The target is a DUF6876 domain-containing protein, possibly one domain of a longer chain. Its sequence is: MEEFRLNSTYEFNQFAGGSESVYKYTFGIRITEGIKYLADTYECYWLLDLICIHSREIKYTQEFQVWILKRVKGNHFKLSVEDGNKNVIKEIDIRFSDFKADLVHVWLENEVIHLPNEH

The binder is a 125-residue nanobody, which starts as: EVQLVESGGGLVQAGGSLRLFCAASGFTFDEYRMAWLRQAPGKRREWVAYIYVAGYTNYADSVRDRFTISRDNAKNTVSLQMNSLKPEDTAIYFCAAVSVVETGPTIKEEDVDHWGQGTQVTVSS

Predicted starting complex, target first:
Amino acid sequence: MEEFRLNSTYEFNQFAGGSESVYKYTFGIRITEGIKYLADTYECYWLLDLICIHSREIKYTQEFQVWILKRVKGNHFKLSVEDGNKNVIKEIDIRFSDFKADLVHVWLENEVIHLPNEH
Amino acid sequence: EVQLVESGGGLVQAGGSLRLFCAASGFTFDEYRMAWLRQAPGKRREWVAYIYVAGYTNYADSVRDRFTISRDNAKNTVSLQMNSLKPEDTAIYFCAAVSVVETGPTIKEEDVDHWGQGTQVTVSS
Repeated sequence: MEEFRLNSTYEFNQFAGGSESVYKYTFGIRITEGIKYLADTYECYWLLDLICIHSREIKYTQEFQVWILKRVKGNHFKLSVEDGNKNVIKEIDIRFSDFKADLVHVWLENEVIHLPNEH
Repeated sequence: EVQLVESGGGLVQAGGSLRLFCAASGFTFDEYRMAWLRQAPGKRREWVAYIYVAGYTNYADSVRDRFTISRDNAKNTVSLQMNSLKPEDTAIYFCAAVSVVETGPTIKEEDVDHWGQGTQVTVSS
């Protein structure tokens, strides 16, 4: 069975090259057009909340954060954050989610959550 | 000291409406998913509705389209509007602050960091 890697699907190519608008979210963090589409379409505002909450714990030491949601088995996921050099800073077990994809990357920098192709 | 104080429970006829209210204090309210759970006589406590920090909601199938959860992060309050009430909705209703690590469509008792004392809702036929 082929792994469903959300970032490489055709539907997200439309956001390549950046976002014209950012939207206020929470804790002083903004989200791009691509992130709003992701959260609306895949019903994953819970993911954005977790990122916003936990990013504050590492903000002063990690200005650029790569957030990775990965299916481990069935409905169990792992949410991890890395620096830009693939060092894992923190991992959070997600005991149950009905998220439809197996893998998604989002970035947080300059207090904006965005897709990797929106930088 | 953490407090979750429910109000608005009572006796109502089937088909009627009630609004439950929960006032929170003693913790950082806007960092928590908030929920209502209920316990009917002889049954396990079960979640009925929850609301994420940013305001997105989910409902148990048994109450979907009849109940509406809302929160006010400026006032540290959560409410549950219950319409078209049925006798099977009779229960003690608890306000709960849910651990930030839980993301699934269901909430278990072990996922709750803070509980209210509960308010009784009784729906007569």

Residues are numbered sequentially along each chain, without antibody numbering. The site on the target combines helical residues, including Y45, W46, D49, L50, I53 and H54, with strand residues such as Y25, T26 and I92 and loop residues such as E43, F96 and S97. All structures and binding effects here are predictions, and experiments might show something different.

The first design makes the change A54→M in the nanobody's CDR2. The starting binder has no reliable placement on the target, so the alanine's partners are unknown. The design scores below the start. Its own placement is also uncertain, leaving no contacts to explain the result.

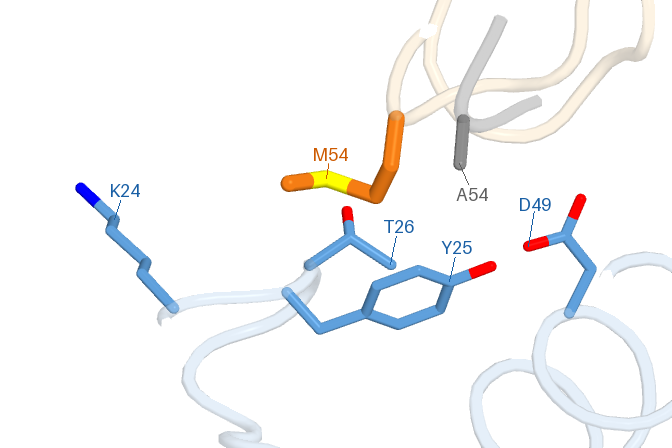
A54→M near target Y25, T26 and D49, with the old side chain gray, the new one orange and target residues blue. Only one of the repeated predictions is pictured each time, with dashes for its possible hydrogen bonds; only those that persist from model to model count as bonds in the text.

The second design combines Y56→F + V100→A, removing a hydroxyl in CDR2 and shortening a side chain in CDR3. Neither original residue has dependable contacts. The pair scores about level with the start, still without a settled position, and is not kept.

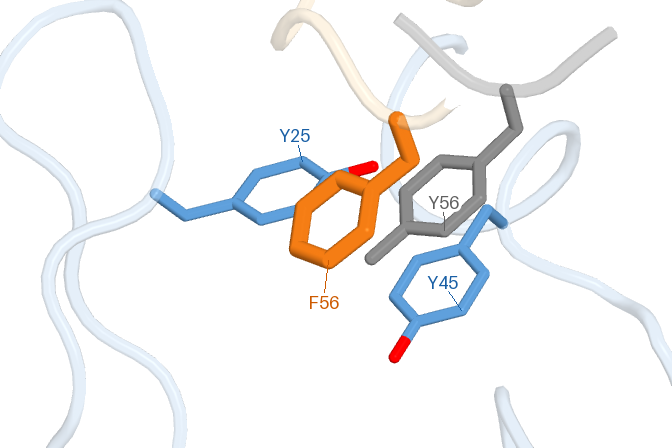
Y56→F beside target Y25 and Y45.

The third design, Y56→F + V101→L, pairs the same hydroxyl removal with a larger hydrophobic residue in CDR3, again at positions with unknown partners. It scores below the start. Leucine may be responsible, but it is not tested alone, and the geometry is too uncertain to say.

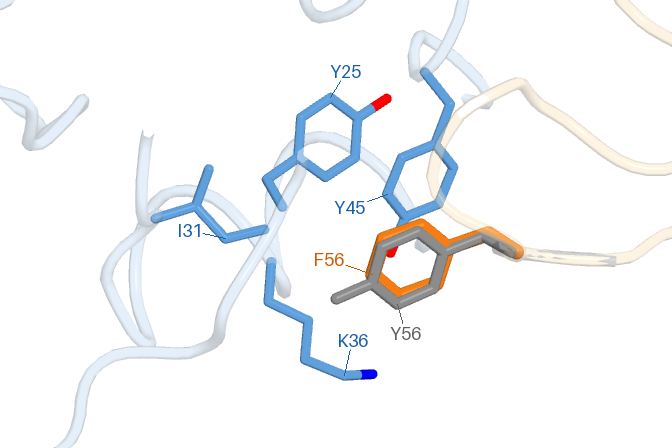
Y56→F near target Y25, K36 and Y45, with the old binder laid onto the new pose.

In the fourth design, Y52→L exchanges a CDR2 aromatic ring, whose contacts are undetermined, for a branched aliphatic group. Predicted stability is essentially unchanged. The binding mode remains unresolved, and tyrosine stays.

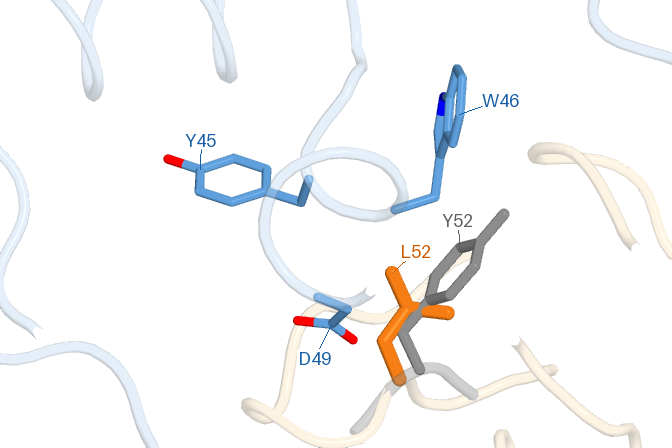
Y52→L beside target Y45, W46 and D49.

The fifth design, Y56→Q, puts a flexible amide in place of the other CDR2 tyrosine tested above. It scores below the start, which remains the best design so far. Without a trustworthy model of either complex, the cause is unclear.

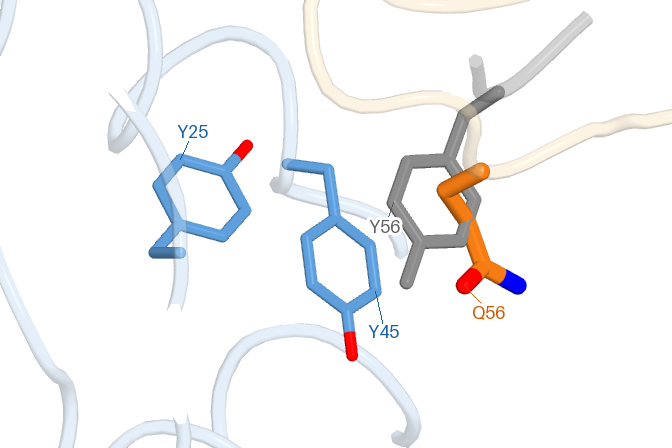
Y56→Q beside target Y25 and Y45.

The sixth design makes P105→R in CDR3, replacing a proline with no assignable partners. The change is predicted to stabilize the complex and is carried forward. The nanobody now has a defined position, with its arginine lying against target E43 and forming salt bridges to target E43 and D98. Pairing with these acids probably helps anchor the loop, despite the nearby positive charge of target K100.

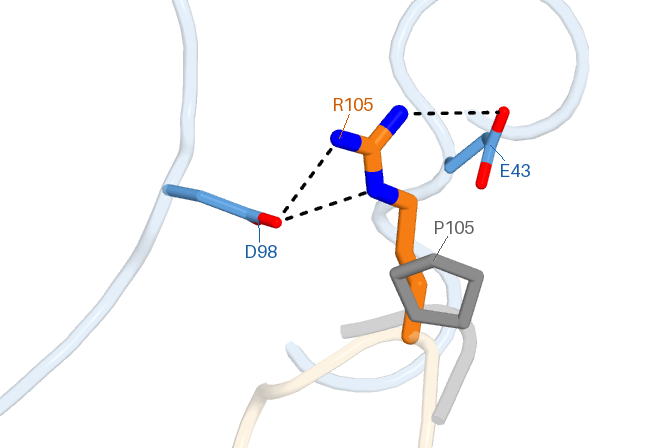
P105→R with target E43 and D98, the old binder superimposed on the new pose.

The seventh design adds V100→P + V101→Y in CDR3. Beforehand, binder V100 rests on target L50 and I53, while binder V101 only grazes target L50 and F96. The pair scores far above the best design so far, and both changes are kept.

The proline retains contact with target I53. The tyrosine packs against target L50 and I92 and hydrogen-bonds to target H54. In CDR2, binder Y52 gains contact with target D49, and binder V53 takes over from binder A54 against target T26. Tyrosine plausibly suits this patch because its ring covers hydrophobic surface while its hydroxyl can reach a polar partner. Proline may stiffen the loop, but the two contributions cannot be separated.

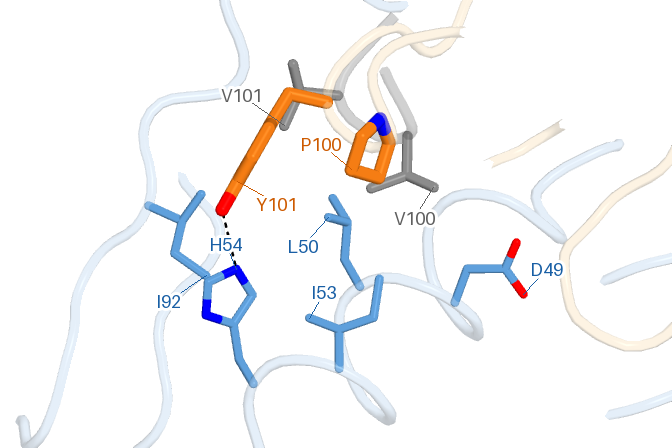
V100→P + V101→Y among target L50, I53, H54 and I92.

The eighth design makes Y101→T + T103→I. Binder Y101 spans target L50, I92 and H54, while binder T103 sits against target W46 and S97 and hydrogen-bonds to the backbone of target F96. Together the changes are predicted to destabilize the complex greatly.

The new threonine and isoleucine form backbone-to-backbone hydrogen bonds with target R95 and F96, respectively. The isoleucine still touches target W46, and binder A54 regains target T26. These contacts apparently cannot make up for the lost ring and side-chain hydrogen bonds, although either change could dominate.

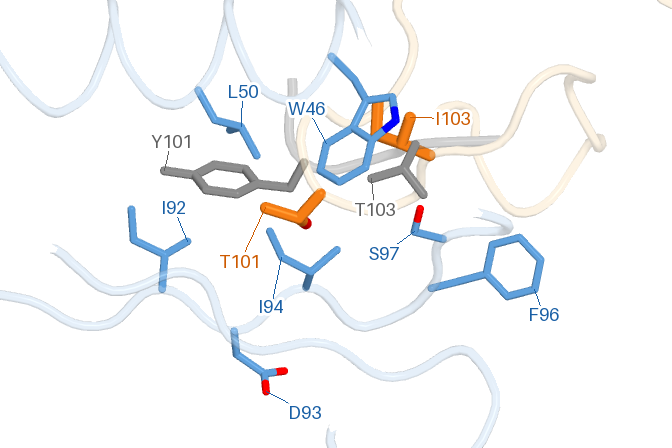
Y101→T + T103→I among target W46, L50, I92, F96 and S97.

In the ninth design, A54→K introduces a long, positive side chain where alanine touches target Y25. It scores far below the best design so far, and the nanobody can no longer be placed reliably. Although acidic target D49 is nearby, there may be too little room for lysine.

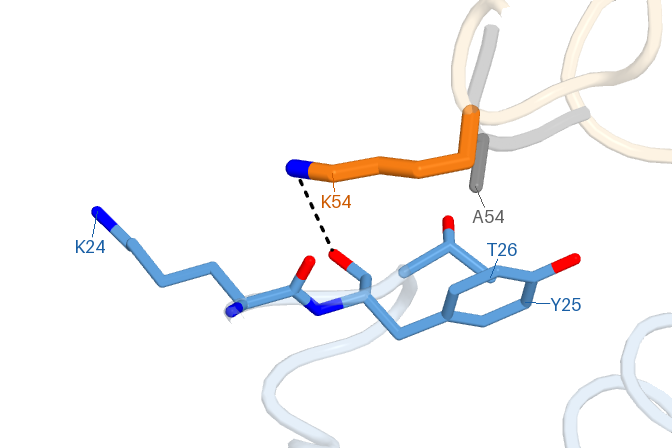
A54→K near target K24, Y25 and T26.

The tenth design, A54→G, removes the methyl group that touches target Y25. It scores above the best design so far and takes its place. The glycine backbone hydrogen-bonds to target D49, and binder Y56 gains contact with target K36. Glycine's small size and conformational freedom probably let CDR2 settle closer, which also fits the poorer results with methionine and lysine.

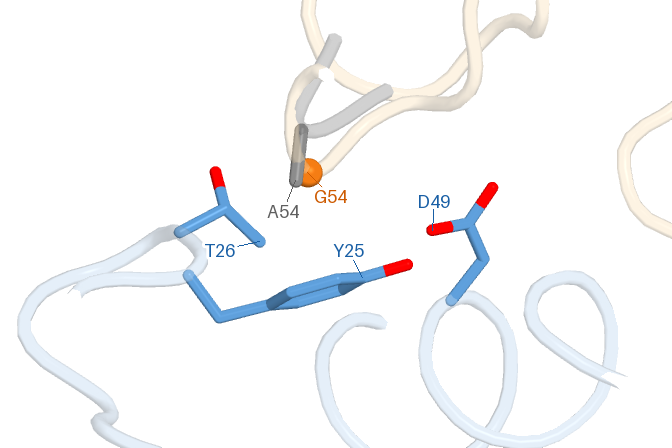
A54→G beside target Y25, T26 and D49.

The eleventh design combines G54→L + Y101→Q, replacing the glycine bonded to target D49 and the tyrosine that meets target L50, I92 and H54. The pair is predicted to destabilize the complex severely.

Leucine leans on target Y25 without the backbone hydrogen bond, and glutamine merely brushes target L50 and I53. The nanobody shifts: its E31 moves from target I53 to F27, its D30 trades packing on target F27 for a backbone hydrogen bond to target T26, its Y56 reaches target D40, and its Y52 leaves target D49. Added bulk in CDR2 and lost aromatic packing in CDR3 may both contribute.

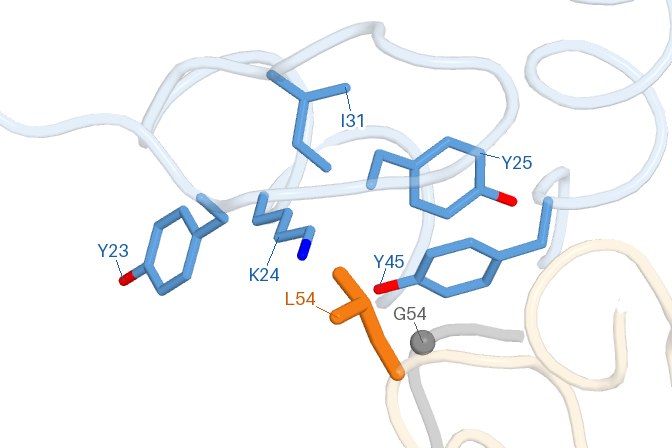
G54→L near target Y23, Y25 and Y45, with the old binder overlaid on the new pose.

The twelfth design makes V53→Q in CDR2. The valine nestles against target T26 and D49, with its backbone hydrogen-bonded to the latter. This design scores below the best so far. Yet glutamine keeps those interactions, reaches target I53 and adds a hydrogen bond to the backbone of target D49. The contacts do not explain the decline, though confining and dehydrating a flexible amide may cost more than it returns.

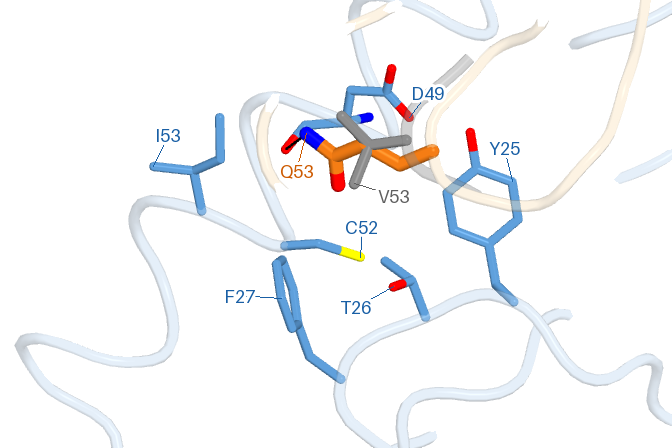
V53→Q among target T26, F27, D49 and I53.

The thirteenth design is E31→M + T103→M. Binder E31, in CDR1, lies against target I53, while binder T103 engages target W46, S97 and the F96 backbone. The combination is predicted to destabilize the complex.

Binder M31 keeps the contact with target I53, binder M103 spreads over target W46, L50, I94, F96 and S97, and binder R105 recovers a salt bridge to target D98 that has lapsed since its introduction. The threonine's hydrogen bond is gone, however. Its loss may outweigh the extra packing, but removing the CDR1 charge could matter too.

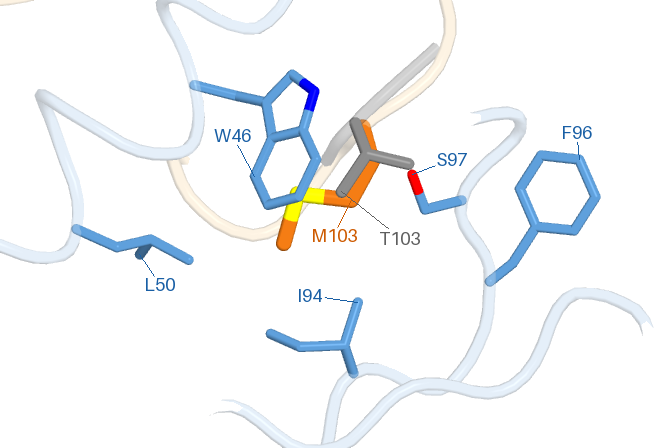
T103→M among target W46, L50, I94, F96 and S97.

The fourteenth design, Y101→E + T103→G, puts an acid where tyrosine covers target L50 and I92 and removes the side chain beside target W46 and S97. It scores below the best design so far.

Glutamate only skims target L50 and the stretch from I92 to F96, and binder P100 loses target I53. Glycine makes backbone hydrogen bonds to target W46, F96 and S97. A carboxylate is probably a poor cover for this hydrophobic patch, though its effect is not isolated from that of the glycine.

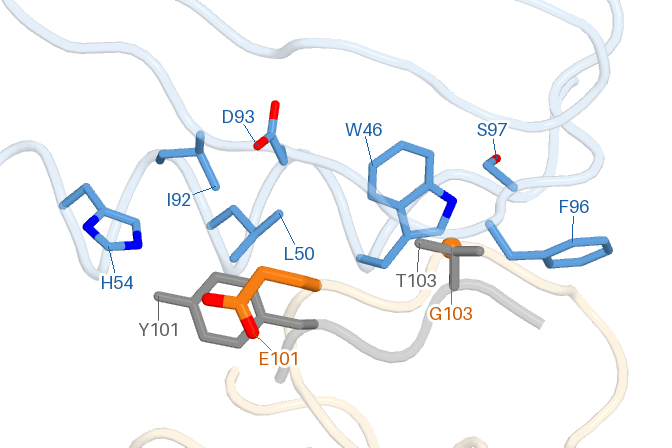
Y101→E + T103→G among target W46, L50, H54, I92, F96 and S97.

The fifteenth design makes R105→H, where arginine packs against target E43 and forms a salt bridge with it. It scores about the same as the best design so far, so arginine stays. Histidine hydrogen-bonds to target D98 instead, suggesting that a polar contact with either acid can serve.

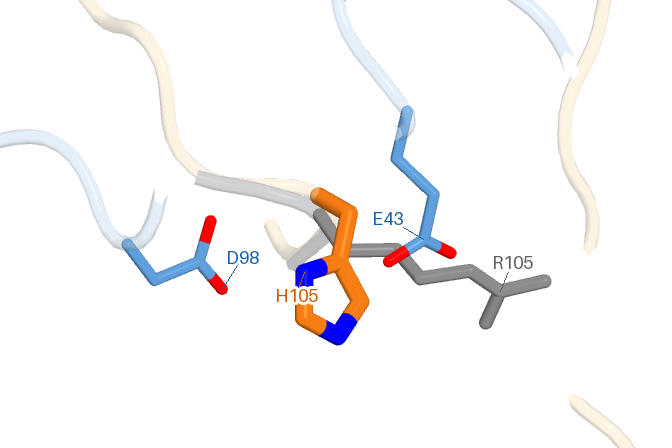
R105→H beside target E43 and D98.

The best design overall is the tenth, carrying A54→G + V100→P + V101→Y + P105→R. It scores far above the start, and its interface is modelled with confidence. Its sequence is: EVQLVESGGGLVQAGGSLRLFCAASGFTFDEYRMAWLRQAPGKRREWVAYIYVGGYTNYADSVRDRFTISRDNAKNTVSLQMNSLKPEDTAIYFCAAVSPYETGRTIKEEDVDHWGQGTQVTVSS

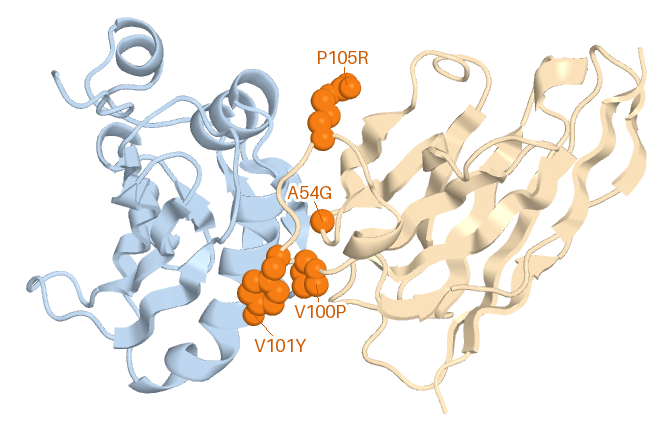
The final complex, with the target pale blue, the binder pale orange and side chains that differ from the start as orange spheres.

Against this target, the predictions favor a CDR3 that combines hydrophobic packing with well-placed polar groups. Binder P100 rests on target I53, and an aromatic Y101 covers target L50 and I92 while bonding to target H54. A small, hydroxyl-bearing residue at binder position 103 fits beside target W46 and the F96 backbone, and arginine or histidine at binder position 105 addresses target E43 or D98.

In CDR2, they favor a compact valine at 53 and glycine at 54, both presenting their backbones to target D49. Binder Y52 and Y56 flank them against target Y45 and its neighbors, while CDR1 residues D30 and E31 touch target F27 and I53. The predictions argue against bulk at binder position 54, glutamine at 53, and combinations that give up the tyrosine at 101 or the threonine at 103, even when the replacements make additional contacts.